# Shaping a minibinder for an LOR/SDH domain protein

The target is an LOR/SDH bifunctional enzyme conserved domain-containing protein from the Cyanobacteriota/Melainabacteria group, or possibly one domain of it.

Target sequence: MDYKCTVELKGDIFDTLRLTSVLDEIVDSGCICKIKELKVGEIRADDSYARIKIRSENRKALDDLIESLKKYGATPVKIVSKTIEIQGHIVDSLTLSKILDMIFSNNARCEVQEIKIGLEKKDFSYAKIKISTTNQQIMDNLLEKIIKQGAVLIEQ

Starting minibinder, 85 residues: MSEEFKEELEELIERLEELEKEAEELKDKRMFRVIKFLIRRLEVQSKQEKDEEDLKELFEIGKERIDFAEFVLKKRKEEEKKKKQ

The predicted pose of the binder on its target:
Amino acid sequence: MDYKCTVELKGDIFDTLRLTSVLDEIVDSGCICKIKELKVGEIRADDSYARIKIRSENRKALDDLIESLKKYGATPVKIVSKTIEIQGHIVDSLTLSKILDMIFSNNARCEVQEIKIGLEKKDFSYAKIKISTTNQQIMDNLLEKIIKQGAVLIEQ
Amino acid sequence: MSEEFKEELEELIERLEELEKEAEELKDKRMFRVIKFLIRRLEVQSKQEKDEEDLKELFEIGKERIDFAEFVLKKRKEEEKKKKQ
């Protein structure tokens, strides 16, 4: 059984070597990491960002590591996921594209889990989309807007 | 890890090491440290990853980051050339 935690770092994380130190400490602790998002600030070095998923079979090792990583400015984030369902004439009304734009404009992620597009304008279409974000307030705001577009929240 | 994946990893790292030297010569400290991190990322994640699809994804990300570093350093070379004129 793997225990998981996601951390984020932001700011001047390359020039201060904090990101490299975080990676090295994860490895030294015997944990497994995957970088989920990496932004290198182009103009300002302090505009950089990283989000790292850390896994371990040992809960105590993971918890101790997360506490130790705080010295580098790595803070735990909670990934909030919700699944929505969209049905109807969603191509003609641009509903799907509007919803995708809302998701991406708020720096959320989506996974299209199912899609069935009618062949003609009057045909019924269906989409099932999983939305993920690191901020519950962003998720709440997104869902409010997306439901107004005709989407239905699916609890899983 | 298969021999093909080992060779691809070595090629990606060699290319990044070339770009690391180029960033150092241009005195671009940020790109030097970014590239050094990218090399370390490939080394760590390739050793930890056992799924071939996830490994292929890692190598594709590596190629995209190489393209990024090449673009940034090319612009820095062009800027240095303009300063000499």

The site spans a target helix (L19, L23, D24, V27), neighboring strand residues (I32 to I35, L38), and loops around F14 and V40. The binder lays its second helix across this largely hydrophobic surface, with F37 among target F14, L19, L23, I35 and L38. Its third helix adds R65 and F68, beside target L38 and V40.

Every structure and every effect on binding described here comes from computation, not from experiment. Each step mutates the binder and compares it with the baseline, the best design so far.

## Step 1: V44F

V44F scores below the baseline, here the starting design. Binder V44, on helix 2, rests against target L23 and V27. With phenylalanine there, the model cannot place the binder reliably. A likely reason is that the ring, though hydrophobic, is too bulky for a space that suits valine.

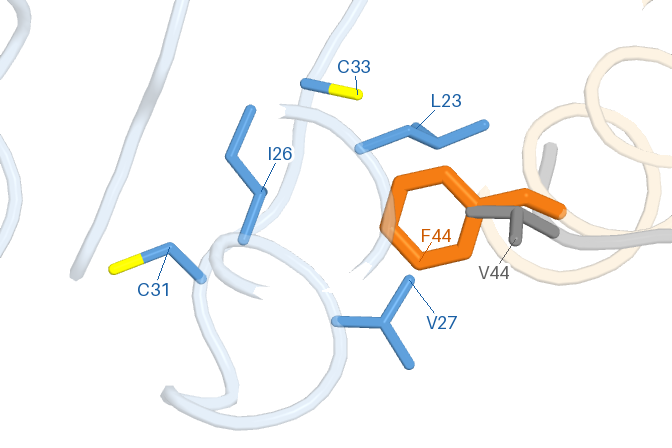
V44F near target L23, V27 and C33, with the old side chain in gray, the new one in orange and target residues in blue. The close-ups each come from a single predicted structure, whose polar contacts are dashed; a bond that most other predictions lack is treated as absent in the text.

## Step 2: R40M

R40M makes the design less likely to bind, by the model. Binder R40, also on helix 2, lies against target L23 and forms a salt bridge with D24. Methionine offers a flexible nonpolar chain but no charge, and the variant's binding mode is uncertain. Losing the partner for D24 may be the cause.

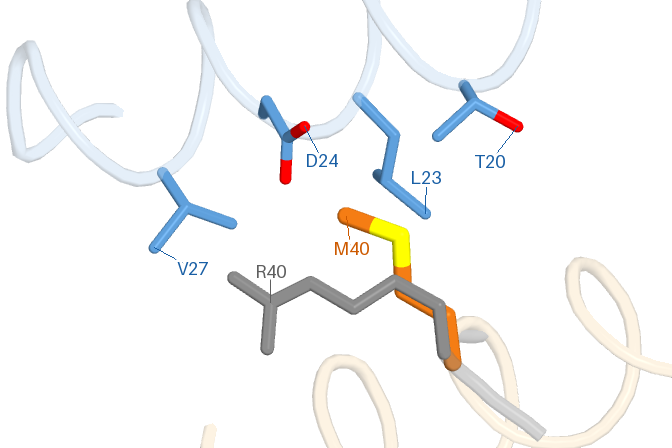
R40M beside target T20, L23, D24 and V27.

## Step 3: F37V

The F37V variant ranks worse than the baseline. The original ring touches target F14, L19, L23, I35 and L38, bridging loop, helix and strand. Valine yields no dependable model of the complex, probably because such a short side chain leaves this broad hydrophobic patch unfilled.

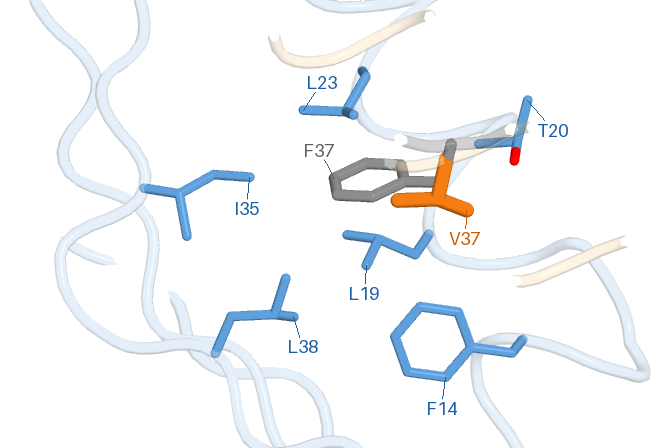
F37V among target F14, L19, L23, I35 and L38.

## Step 4: K29G

K29G scores about level with the baseline and is not kept. Binder K29, near the start of helix 2, only grazes target D15, as does glycine. The lysine appears to contribute little, even with an acid nearby.

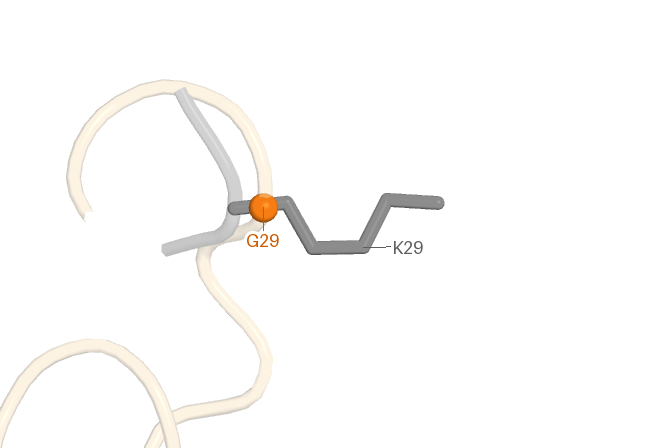
K29G, with no target residue close enough to be drawn.

## Step 5: R30H

With R30H, the design scores far above the baseline. Binder R30 hydrogen-bonds to the backbone of target G41 and touches A45. Histidine keeps the G41 bond, adds a hydrogen bond to D15, and nestles against F14, D15, I43 and R44. Its compact, polar ring seems well suited to joining these two target loops.

Helix 3 also engages target E42: binder V72 touches it, K75 forms a salt bridge with it, and R76 hydrogen-bonds to its backbone. These gains apparently outweigh the loss of binder R33's bond to the D15 backbone and F37's contact with L38. R30H becomes the baseline.

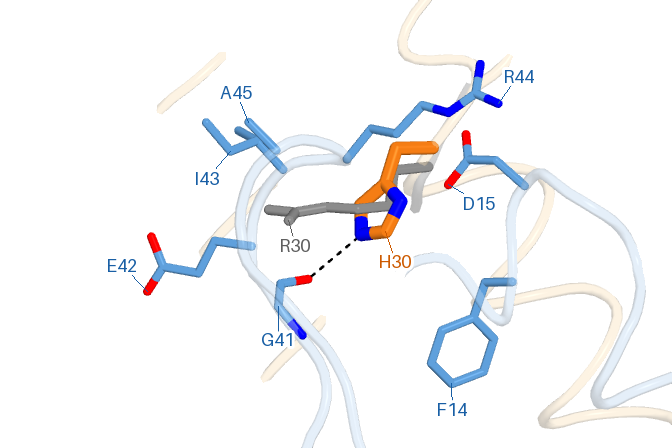
R30H among target F14, D15, G41, I43 and R44.

## Step 6: R40V + F68V

R40V + F68V ranks far worse than the baseline, and the model finds no convincing placement for it. Valine can replace neither binder R40's salt bridge with target D24 nor, presumably, the broad surface that F68 on helix 3 presents to target V40 and E42. Since both change together, their separate costs are unknown.

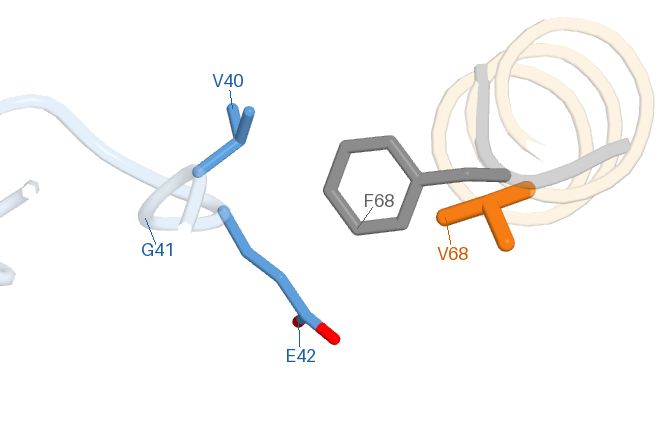
F68V near target V40, G41 and E42, with the variant laid onto the earlier design's pose.

## Step 7: R40K

The R40K variant scores below the baseline. Lysine preserves the salt bridge with target D24 but touches T20 instead of L23. Binder V44 also loses L23, and H30 trades target I43 and R44 for A45, although F37 regains L38. Together with step 2, this suggests that the position needs both a positive charge and arginine's longer, flatter shape.

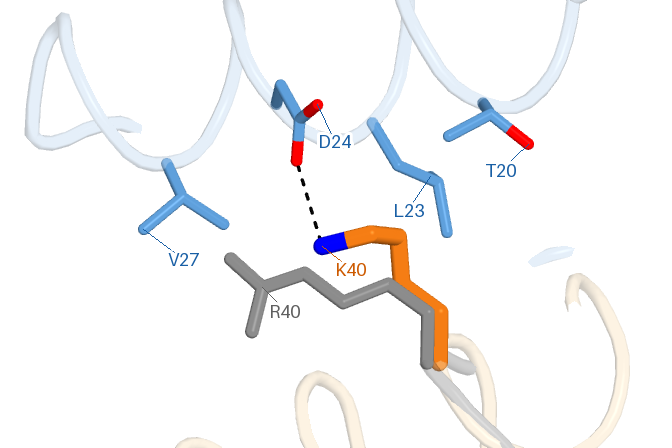
R40K beside target T20, L23 and D24.

## Step 8: R33H + Q45E

By the model, R33H + Q45E is more likely to bind than the baseline. Both mutations lie on helix 2. Binder H33 touches target F14, D15 and L17, just as arginine does. Q45 merely brushes target C33, K34 and I35, whereas E45 hydrogen-bonds to the I35 backbone, a natural role for a carboxylate facing an exposed strand amide.

Binder F37 recovers target L38, while Q48 loses its bond to the C31 backbone. The new hydrogen bond may help, but neither mutation is tested alone, so the credit belongs to the pair. Both join R30H in the baseline.

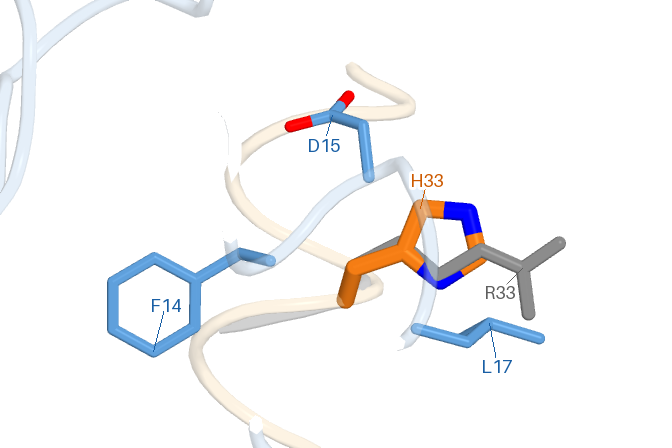
R33H beside target F14, D15 and L17.

## Step 9: R40K + R65N

Combining R40K + R65N gives a design that scores far below the baseline. Binder K40 again pairs with target D24 but misses L23. On helix 3, R65 lies against target L38 and hydrogen-bonds to its backbone, while the shorter asparagine makes no lasting contact. Binder R41 gains a bond to the target I35 backbone, but H30 and V44 shift as in step 7. The drop exceeds that of R40K alone on the earlier baseline, suggesting an added cost from R65N.

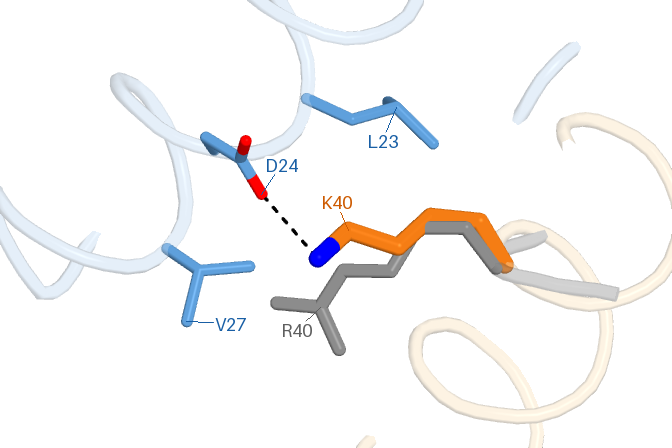
R40K near target L23, D24 and V27.

## Step 10: D28A

D28A ranks worse than the baseline. Neither aspartate nor alanine at this binder loop position makes steady contact with the target, so direct contacts do not explain the result. Elsewhere, binder E45 gains contact with target K34, and R76 loses its bond to the E42 backbone. One possibility is that aspartate stabilizes the start of helix 2, as it often does at helix ends.

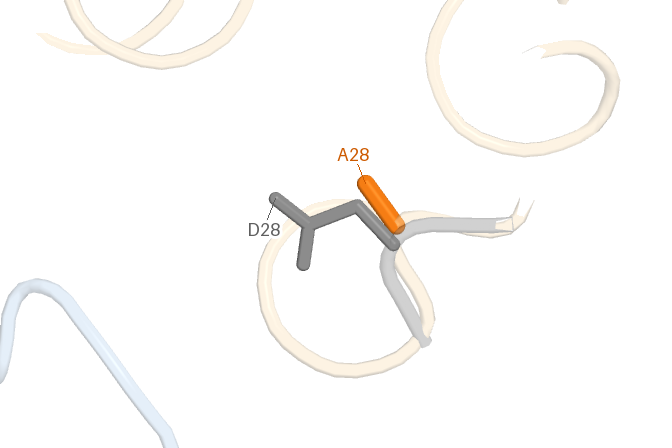
D28A, with no target residue near enough to appear.

## Step 11: R41M + F68H

R41M + F68H is far less likely to bind than the baseline, by the model. Binder M41 touches target I35, as arginine does. H68 stays against target E42 and hydrogen-bonds to it, but gives up the hydrophobic contact with V40.

Binder H30 slips off target I43 and R44, and R65 loses its bond to the L38 backbone. Gains that include a salt bridge from binder D54 to target K34 do not compensate. A polar ring may suit target V40 poorly, though R41M could share the blame.

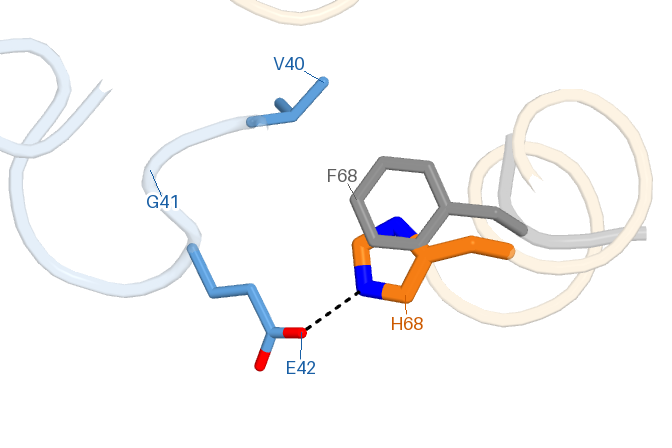
F68H beside target V40, G41 and E42.

## Step 12: K75R

K75R ranks about the same as the baseline and is not carried forward. Either side chain reaches from helix 3 to form a salt bridge with target E42. Here the positive charge seems to matter more than the group that carries it.

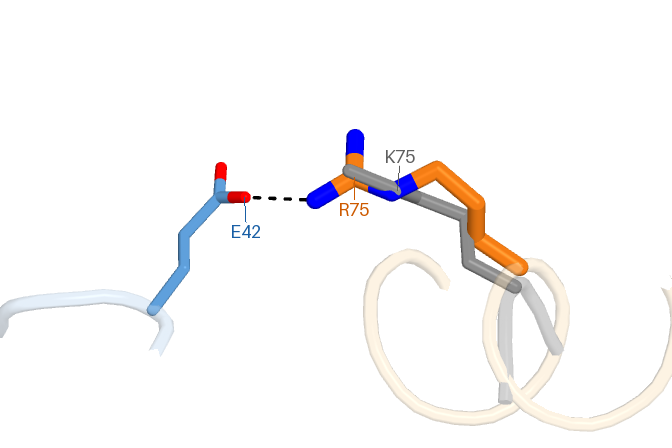
K75R beside target E42.

## Step 13: I61L + R65N

The pair I61L + R65N scores far below the baseline. Binder position 61, on helix 3, has no steady target contact with either side chain. N65 again loses both the side-chain contact and the backbone hydrogen bond with target L38, while R41 again bonds to the I35 backbone. The echo of step 9 points toward R65N, but I61L might also disturb the binder's own packing.

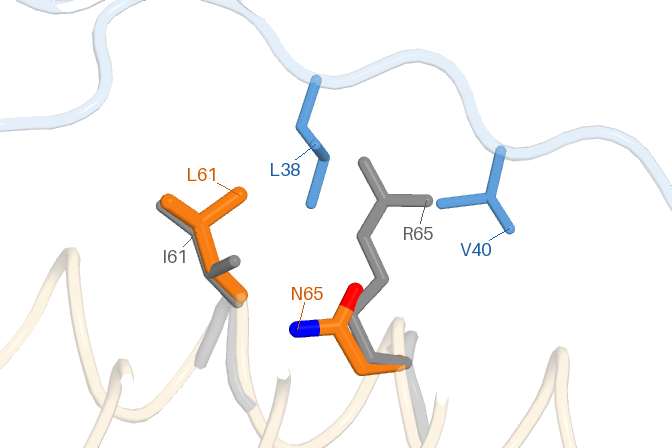
R65N and I61L, with target L38 and V40.

## Step 14: M31N + R65K

With M31N + R65K, the design ranks far worse than the baseline. Binder position 31, on helix 2, only skims target E42 before and after. K65 retains a positive charge but leaves target L38 for a salt bridge with E42. Binder H30 loses target F14, I43 and R44 and gains A45, while D54 pairs with target K34. Charge alone seems not to replace arginine's hold on L38, although the effect of M31N cannot be separated out.

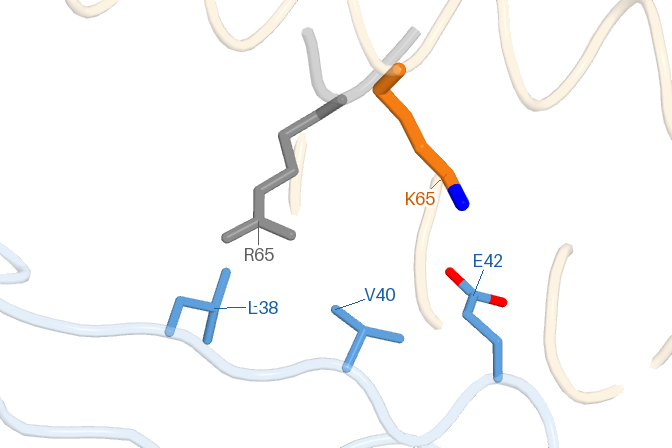
R65K near target L38, V40 and E42.

## Step 15: M1P

M1P leaves the design about as likely to bind, by the model, so the baseline stands. The binder's first residue has no persistent target contact as methionine or proline. Binder R41 gains a hydrogen bond to the target I35 backbone, with no evident benefit.

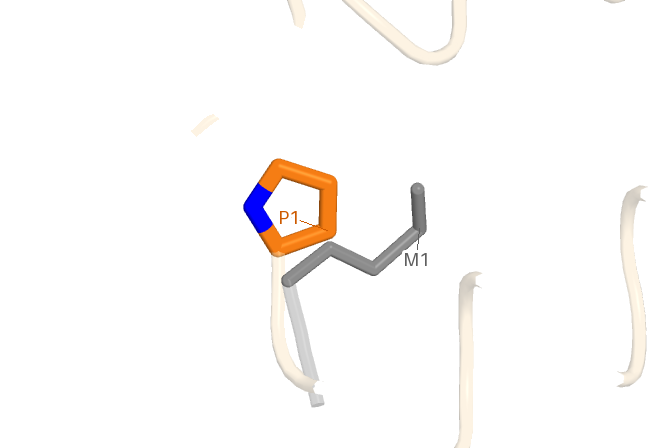
M1P, with no target residue close enough to be shown.

## Step 16: I61L + R76V

I61L + R76V scores far below the baseline. Binder L61 again makes no steady target contact. On the same helix, valine cannot supply R76's hydrogen bond to the target E42 backbone. Binder R65 loses its bond to the L38 backbone and pairs with E42, H30 trades target I43 and R44 for A45, and D54 pairs with target K34. Losing R76 may loosen the fit along this loop, but I61L is never tested alone and may contribute.

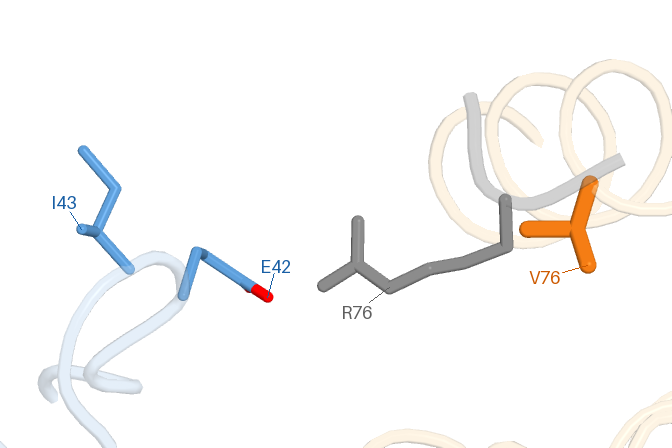
R76V beside target E42 and I43.

## What this target wants from a binder

The best design comes from step 8, carries R30H + R33H + Q45E, and ranks far better than the start, with a confidently predicted interface.

Final sequence: MSEEFKEELEELIERLEELEKEAEELKDKHMFHVIKFLIRRLEVESKQEKDEEDLKELFEIGKERIDFAEFVLKKRKEEEKKKKQ

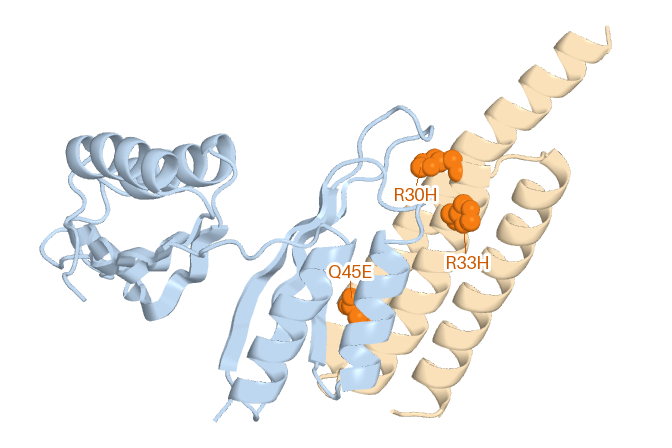
The final complex, with the target in pale blue, the binder in pale orange and the side chains that differ from the start as orange spheres.

Along binder helix 2, the predictions favor a large aromatic at 37 to fill the hydrophobic patch, a small hydrophobic residue at 44 against target L23 and V27, and arginine at 40 to reach both L23 and D24. Histidine at 30, linking the target loops around D15 and G41, is the clearest single gain. H33 and E45 are favored as a pair, with E45 and Q48 hydrogen-bonding to the target strand's backbone.

On helix 3, the predictions favor a positive charge at 75, either lysine or arginine, for target E42. With evidence only from paired mutations, they also favor R65 at the L38 backbone, F68 against target V40, and R76 at the E42 backbone.

The modelled results argue against enlarging binder V44, shrinking F37, replacing R40 even with lysine, or assuming that a noncontacting residue such as D28 is free to change. Designs in which H30 slides off target I43 and R44 consistently rank worse, even when they gain salt bridges elsewhere.